# Nanobody design against a RelE/ParE family toxin

The target is a type II toxin-antitoxin system RelE/ParE family toxin from Cytophagales.

Target sequence: MTDIYFSQEAEQQLEEIVNYLSENWSEQVKINFLALLADKLQLIVQMPEMYRRSEKREGLRECVLNRQTVLYYKTTPDSIEVVALLSARRGPDE

Starting nanobody, numbered sequentially along the chain: QVQLQESGGGLVQPGGSLRLSCSASGSGGNVRIMGWYRQALGKQRELVANILRIGTRLYIDSVKGRFTISRDNAKNMVYLQMNSLKPEDTAVYFCNAIVSADEDRDGFKLYWGQGTQVTVSS

The two are predicted to dock like this:
């Protein structure tokens, strides 16, 4: 069974997202996001190559969680590493 | 409604091992996620490990290779085997579960245990 690991960067980004949702929307919105994240991660484990390769972040794949957040991950022979959870918004580096 | 009870915490020397257990009781629909968070004194509660609906295990990098989450569905138990413990692992460990409600397929509820103290000290 393939395990998933969160990098320290992704862990911090997850904390920032859930705090933002809890503070600016509601506890329920936070809980729904966590369930959505878990569902997407299970899909990635089942089909690691289903999401497109990132053009901006070589070696990574992109999974759009929702309108606000993109999950970046890479695969190794025996695990999946979540490298970052970043805003889906356009930035200067597009 | 789901009730979670942790056990297995304690005082251990660096390099030691502990096994945390979490029993889930009651009825509350489909369990989507179960796992462990921890909160060190003066810090925010942080994820440690989750076990997802199909058995997929998720960890933070700092516990990779040292901690193993597992589940026994027949007993409604989730375990966290913690090896090679470090002083940085000192925290209150909370079991949690995210559950779809029995009669409400649109809502999720988050349940927490009361926590069990793990102290890693010389």
């Amino acid at each position: 069974m393939t395990d998933i690991y969160f990098s320290q960067e992704a862990e911090q980004q997850l904390e920032e997202i859930v705090n933002y949702l809890s503070e600016n929307w509601s506890e329920q919105v936070k809980i729904n996001f966590l369930a959505l994240l878990a569902d997407k991660l299970q899909l990635i484990v089942q089909m690691p190559e289903m999401y497109r390769r990132s053009e901006k972040r070589e070696g990574l794949r992109e999974c759009v969680l929702n309108r606000q957040t993109v999950l970046y991950y890479k695969t190794t022979p025996d695990s999946i590493e979540v490298v970052a959870l970043l805003s889906a918004r356009r930035g200067p580096d597009e | 409604q789901v009730q979670l009870q942790e056990s297995g915490g304690g005082l251990v020397q660096p390099g030691g091992s502990l096994r945390l257990s979490c029993s889930a009781s009651g009825s509350g629909g489909n369990v989507r996620i179960m796992g462990w968070y921890r909160q060190a004194l003066g810090k925010q509660r942080e994820l440690v490990a989750n076990i997802l609906r199909i058995g997929t295990r998720l960890y933070i990098d700092s516990v990779k290779g040292r901690f193993t989450i597992s589940r026994d569905n027949a007993k409604n138990m989730v375990y966290l085997q913690m090896n090679s413990l470090k002083p940085e692992d000192t925290a209150v460990y909370f079991c949690n579960a995210i559950v779809s409600a029995d009669e409400d397929r649109d809502g999720f509820k988050l349940y927490w245990g009361q926590g069990t103290q793990v102290t890693v000290s010389s």

All structures and binding effects described here come from computation, and none has been measured.

## CDR2 and its neighbours

The first mutant changes the nanobody's CDR2 with Leu52→Lys, Ile54→Val and Thr56→Lys. Leu52 rests against target Ala38 and Gln42, Ile54 against target Gln42 and Gln46, and Thr56 against target Ile4 and Val45. The result is a far poorer predicted binder than the starting baseline, with no reliable placement on the target. Putting charged lysines against largely nonpolar surface may be the problem.

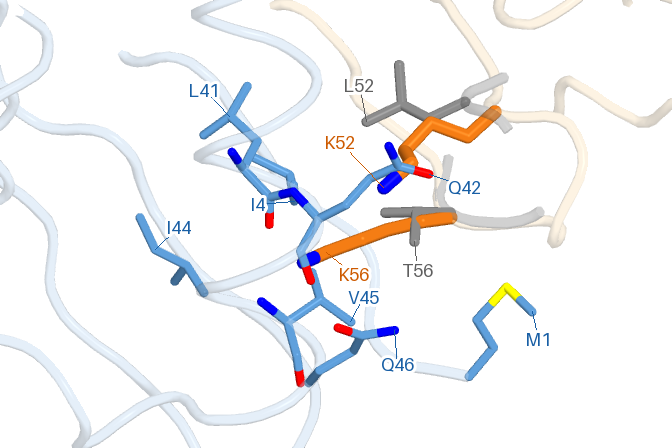
Leu52→Lys and Thr56→Lys overlaid on the baseline pose near target Ile4, Gln42 and Val45, with old side chains gray, new ones orange and target residues blue. Each close-up shows one of several predicted models, with close polar atoms joined by dashes; a bond that most other predictions lack is treated as absent in the text.

Next come Arg32→Lys, Arg53→Gly and Tyr59→Trp. Arg32, in CDR1, forms a salt bridge with target Asp39, and Arg53 has a backbone hydrogen bond to target Gln42. Tyr59 lies against target Asp3 and Tyr5 while pairing its backbone with target Ile4 and Phe6. This mutant is a much poorer predicted binder. Glycine could loosen the loop, or tryptophan could crowd the target's strand.

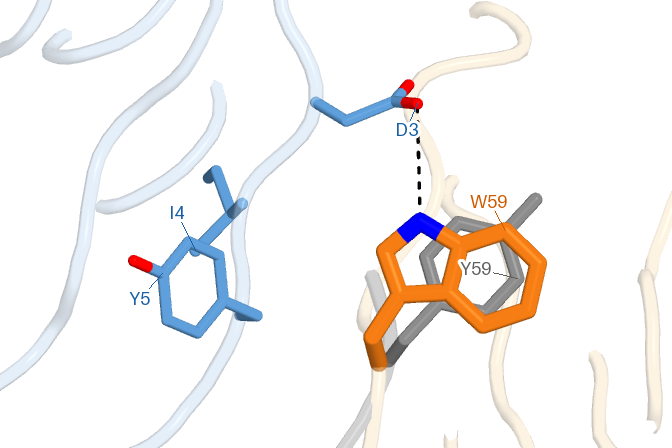
Tyr59→Trp beside target Asp3, Ile4 and Tyr5.

Ile54→Tyr, Gly55→Ser and Tyr59→Asp alter the contact with target Gln42 and Gln46, a glycine that grazes target Met1, and the tyrosine on the target's strand. Together they make a far poorer predicted binder. An aspartate at 59 would give up the ring and might repel target Asp3.

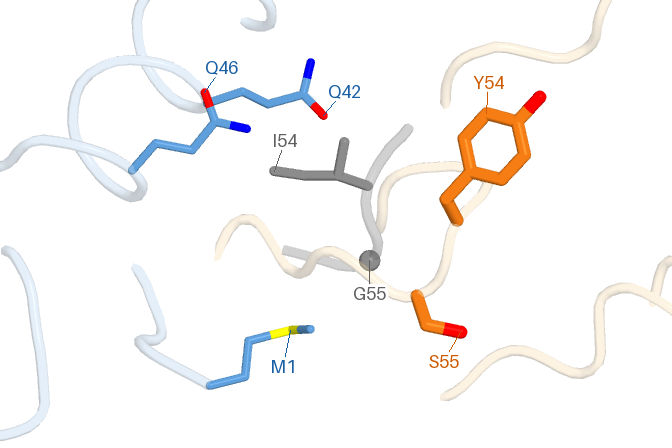
Ile54→Tyr and Gly55→Ser overlaid on the baseline pose near target Met1, Gln42 and Gln46.

Ile54→His and Tyr59→Met revisit two of those sites, joined by Ile98→Phe in CDR3, where the isoleucine touches target Leu34. The mutant is a much poorer predicted binder, with no convincing pose. Methionine is hydrophobic but may not replace a flat ring against target Tyr5.

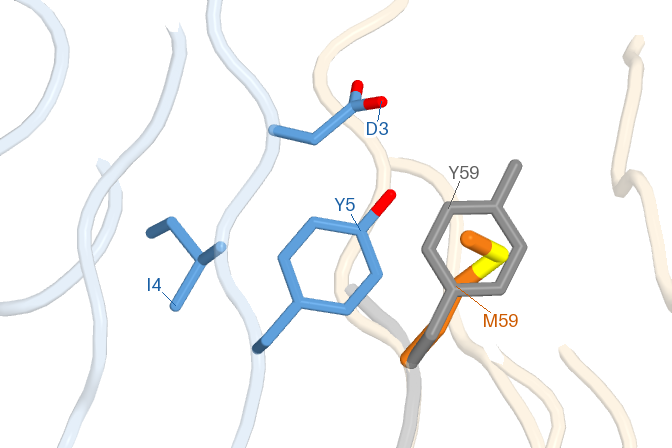
Tyr59→Met beside target Asp3, Ile4 and Tyr5.

Another mutant combines Arg57→Lys, Tyr59→His and Phe108→Arg. Arg57 makes a salt bridge with target Asp3 and pairs its backbone with target Ile4. Phe108, in CDR3, covers target Ala35 and has a backbone hydrogen bond to target Gln28. What emerges is a far poorer predicted binder, perhaps because both the strand and helix contacts are disturbed.

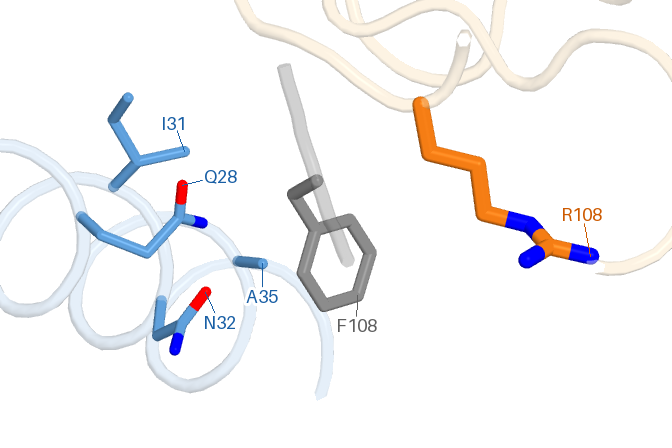
Phe108→Arg overlaid on the baseline pose near target Gln28, Ile31 and Ala35.

Arg32→His, Ile54→Asn and Tyr59→Asn replace the partners of target Asp39, Gln42 and Tyr5, respectively. This too is a much poorer predicted binder. Histidine is mostly uncharged and the asparagines offer little nonpolar surface, so any of the three could contribute.

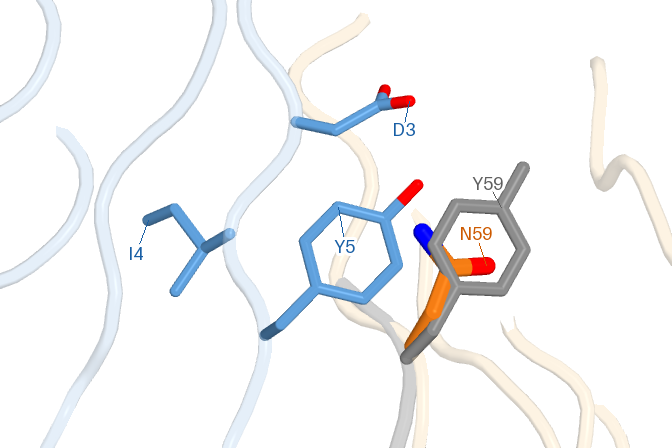
Tyr59→Asn beside target Asp3, Ile4 and Tyr5.

Ile54→Tyr and Gly55→Ser return with Thr56→His, covering the stretch that faces target Met1, Ile4, Gln42, Val45 and Gln46. Even with Tyr59 intact, the mutant is a far poorer predicted binder. This turn may lack room for rings, or may need glycine's flexibility.

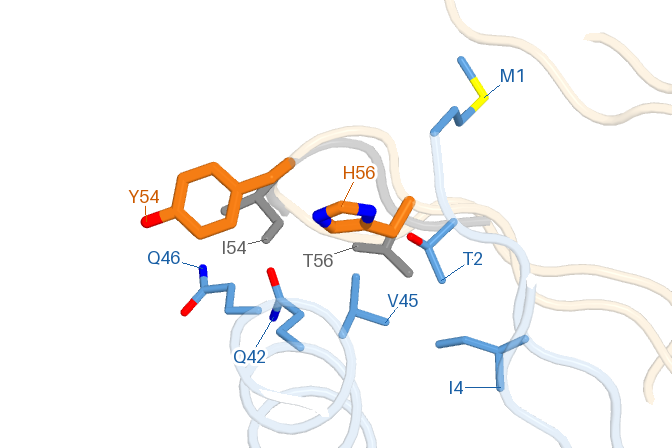
Thr56→His and Ile54→Tyr near target Ile4, Gln42, Val45 and Gln46.

## Charged contacts and the CDR2 turn

Arg57→Lys now appears alone, replacing the arginine that pairs with target Asp3. It yields a much poorer predicted binder whose position on the target is uncertain. The charge is preserved, so arginine's reach and broad guanidinium group may matter in this baseline.

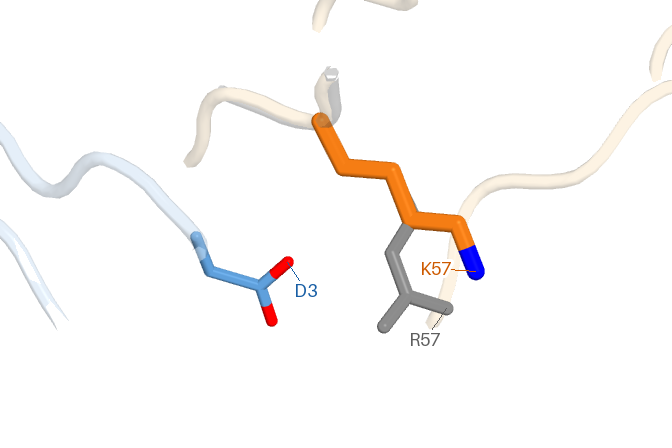
Arg57→Lys beside target Asp3.

Arg32→Pro is another single change, at the salt bridge to target Asp39. The mutant is a far poorer predicted binder. Proline removes the charge and constrains the backbone, so either the lost pairing or a reshaped CDR1 could be responsible.

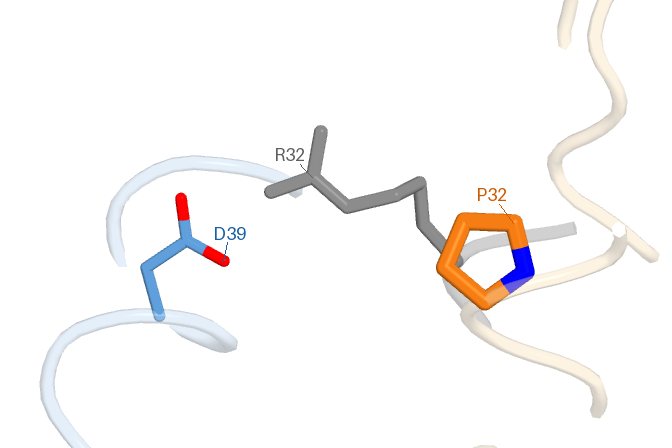
Arg32→Pro overlaid on the baseline pose near target Asp39.

Ile54→Ser, Thr56→Tyr and Tyr59→Asn change residues that touch target Gln42, Val45 and Tyr5, respectively. They produce a much poorer predicted binder, again without a trustworthy pose. Shrinking two side chains while enlarging the one between them plausibly spoils the fit.

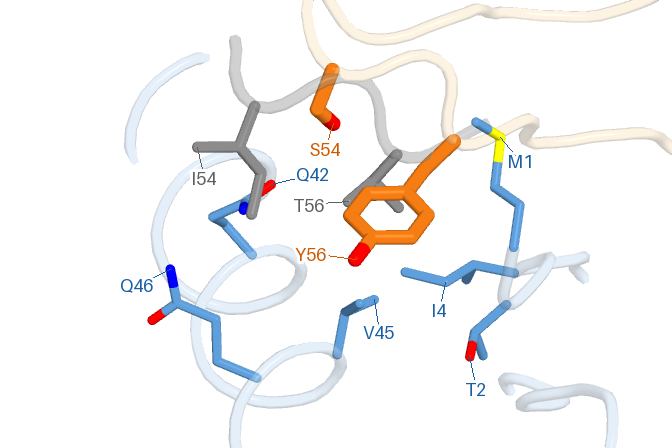
Thr56→Tyr and Ile54→Ser near target Ile4, Gln42, Val45 and Gln46.

## CDR3 and the strand pairing

Gly107→Asn changes a CDR3 residue that has no lasting contact with the target. This mutant is a better predicted binder and becomes the baseline. The asparagine makes no steady contact either, so contacts do not explain the gain, though it might restrict a flexible loop.

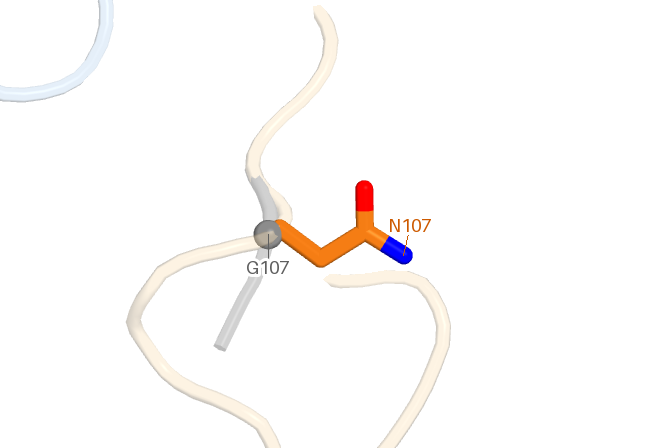
Gly107→Asn, with no target residue close enough to draw.

On that background come Leu52→Arg, Leu58→Ala and Phe108→Arg. Leu52 meets target Ala38 and Gln42, Leu58 lies on target Ile4 and Phe6, and Phe108 covers target Ala35. The combination is a far poorer predicted binder. Alanine may leave a hydrophobic gap, while the arginines bring charge to sites that held nonpolar groups.

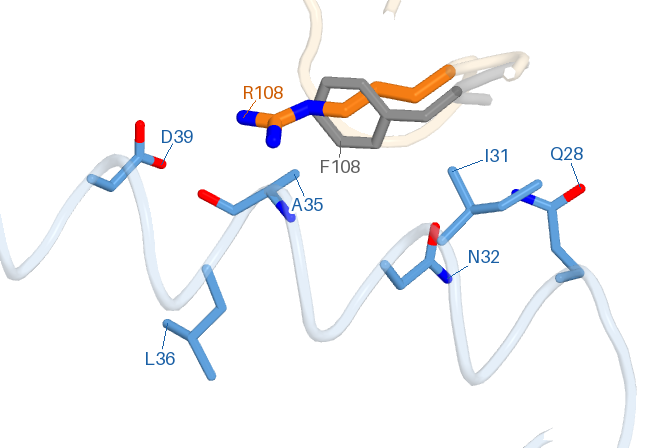
Phe108→Arg overlaid on the baseline pose near target Ile31, Ala35 and Asp39.

Arg57→Lys, Leu58→Val and Phe108→Tyr act on the salt bridge to target Asp3, the packing on target Ile4 and Phe6, and the ring over target Ala35. The mutant is a better predicted binder, and all three changes carry forward. Lys57 keeps the backbone pairing but loses target Asp3, while Val58 and Tyr108 preserve their predecessors' contacts. Valine's preference for strands may help, though no change can be credited alone. Since Arg57→Lys was costly by itself, its effect appears to depend on the surrounding sequence.

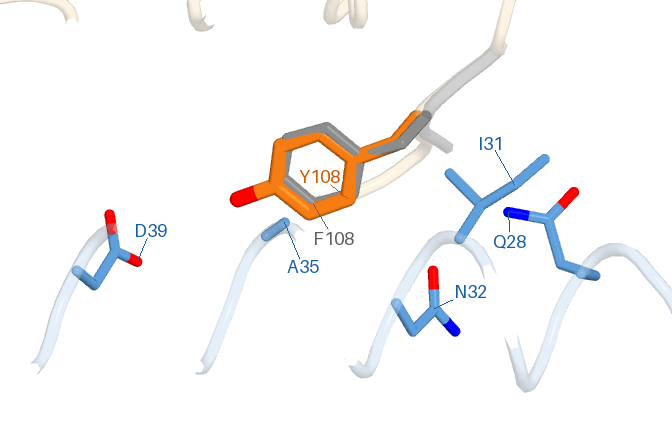
Phe108→Tyr near target Gln28, Ile31, Ala35 and Asp39.

Arg32→Gln, Val58→Asn and Tyr108→Lys follow, replacing the partners of target Asp39, Phe6 and Ala35, respectively. A much poorer predicted binder results. Losing a salt bridge, a hydrophobic side chain and an aromatic ring together probably removes too much support.

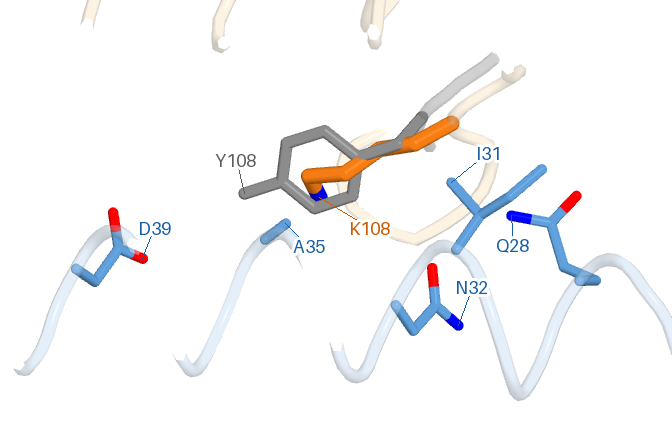
Tyr108→Lys near target Gln28, Ile31, Ala35 and Asp39.

## Along the target's helical face

Thr56→Ile changes a single residue, which in the current baseline touches target Ile4. It gives a far poorer predicted binder that settles into no dependable pose. Isoleucine is branched like threonine but larger and without a hydroxyl, so crowding is one possible explanation.

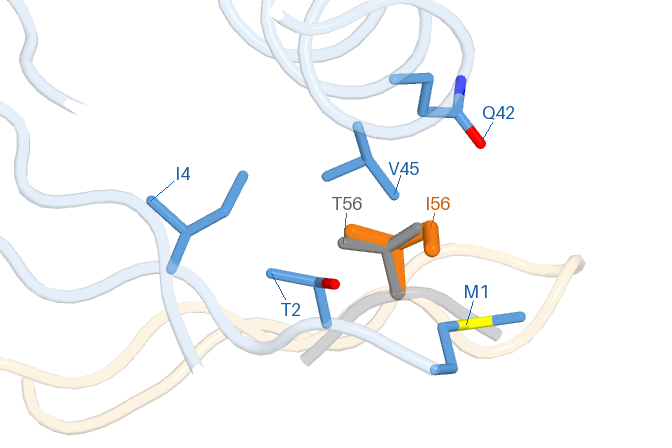
Thr56→Ile overlaid on the baseline pose near target Ile4, Gln42 and Val45.

The next mutant has Leu52→Asn, Thr56→Val and Lys57→Arg. Leu52 contacts target Ala38 and Gln42, Thr56 touches target Ile4, and Lys57 bonds to that isoleucine through the backbone. This is a better predicted binder and takes over as the baseline. Asn52 hydrogen-bonds to target Gln42, Val56 nestles against target Met1, Gln42 and Val45, and Arg57 regains the salt bridge with target Asp3.

These gains apparently outweigh some losses: Ile54 gives up its backbone bond to target Gln42 and its contact with target Gln46, and Ile98 leaves target Leu34. Valine is close to threonine in size, which suggests isoleucine's trouble was bulk, although the accompanying changes blur the comparison.

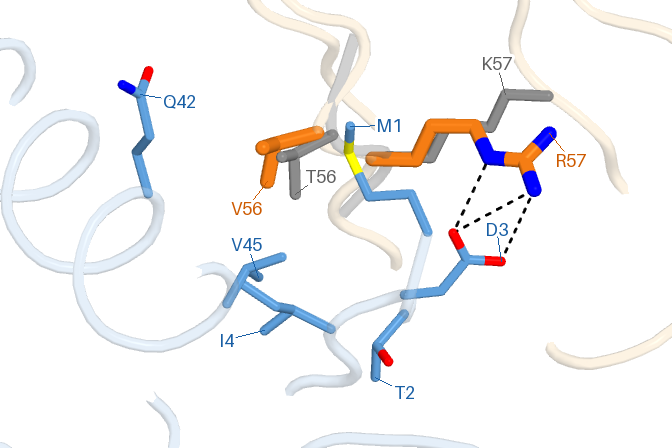
Thr56→Val and Lys57→Arg near target Met1, Asp3, Gln42 and Val45.

Arg32→Pro, Ile54→Arg and Leu110→Phe replace the residues contacting target Asp39, Gln42 and Ile31, respectively. The mutant is a much poorer predicted binder, so the baseline stands. The proline, already damaging alone in the starting design, could account for this without the other two.

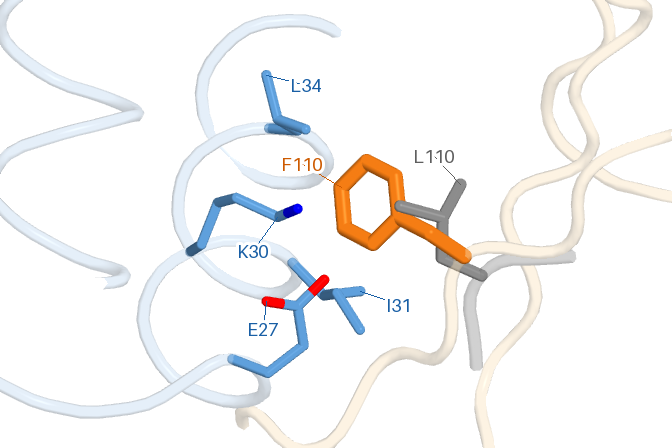
Leu110→Phe overlaid on the baseline pose near target Glu27, Lys30, Ile31 and Leu34.

## The whole interface

The best design carries Leu52→Asn, Thr56→Val, Leu58→Val, Gly107→Asn and Phe108→Tyr, with Arg57 restored. It is a far better predicted binder than the starting nanobody, and its interface is modelled with confidence.

Final sequence: QVQLQESGGGLVQPGGSLRLSCSASGSGGNVRIMGWYRQALGKQRELVANINRIGVRVYIDSVKGRFTISRDNAKNMVYLQMNSLKPEDTAVYFCNAIVSADEDRDNYKLYWGQGTQVTVSS

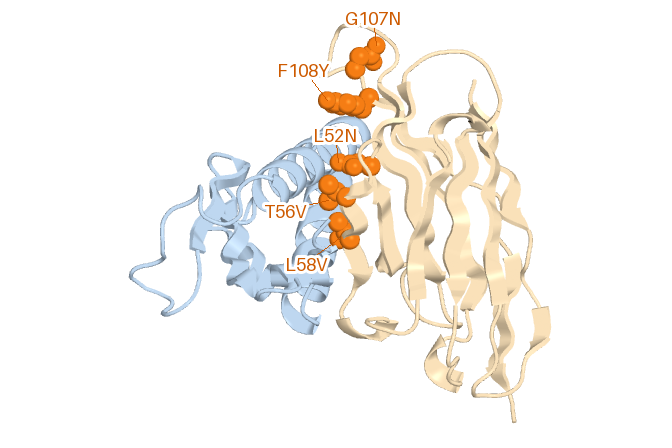
The final complex, with the target pale blue, the nanobody pale orange and side chains that differ from the start shown as orange spheres.

## What this target wants

The predictions favor a binder that pairs its backbone with target Ile4 and Phe6, here through nanobody Arg57, Tyr59 and Asp61. Along that strand they favor arginine at 57 for target Asp3, although lysine is tolerated in one combination, and a medium-sized hydrophobic residue at 58. Tyrosine at 59, against target Tyr5, is worth keeping, though it was only ever replaced alongside other changes.

On the helical side, the favored nanobody has Arg32 opposite target Asp39, Asn52 and Ile54 against target Gln42, and a compact valine at 56 beside target Val45. An aromatic ring at 108 covers target Ala35, and Leu110 meets target Ile31. Asparagine is preferred over glycine at 107 despite making no steady contact.

The clearest things to avoid are proline at 32 and isoleucine at 56, each costly alone. With less certainty, because they come from combined changes, the predictions also disfavor rings at 54 and 56, alanine or asparagine at 58, and positive charges at 52, 56 and 108.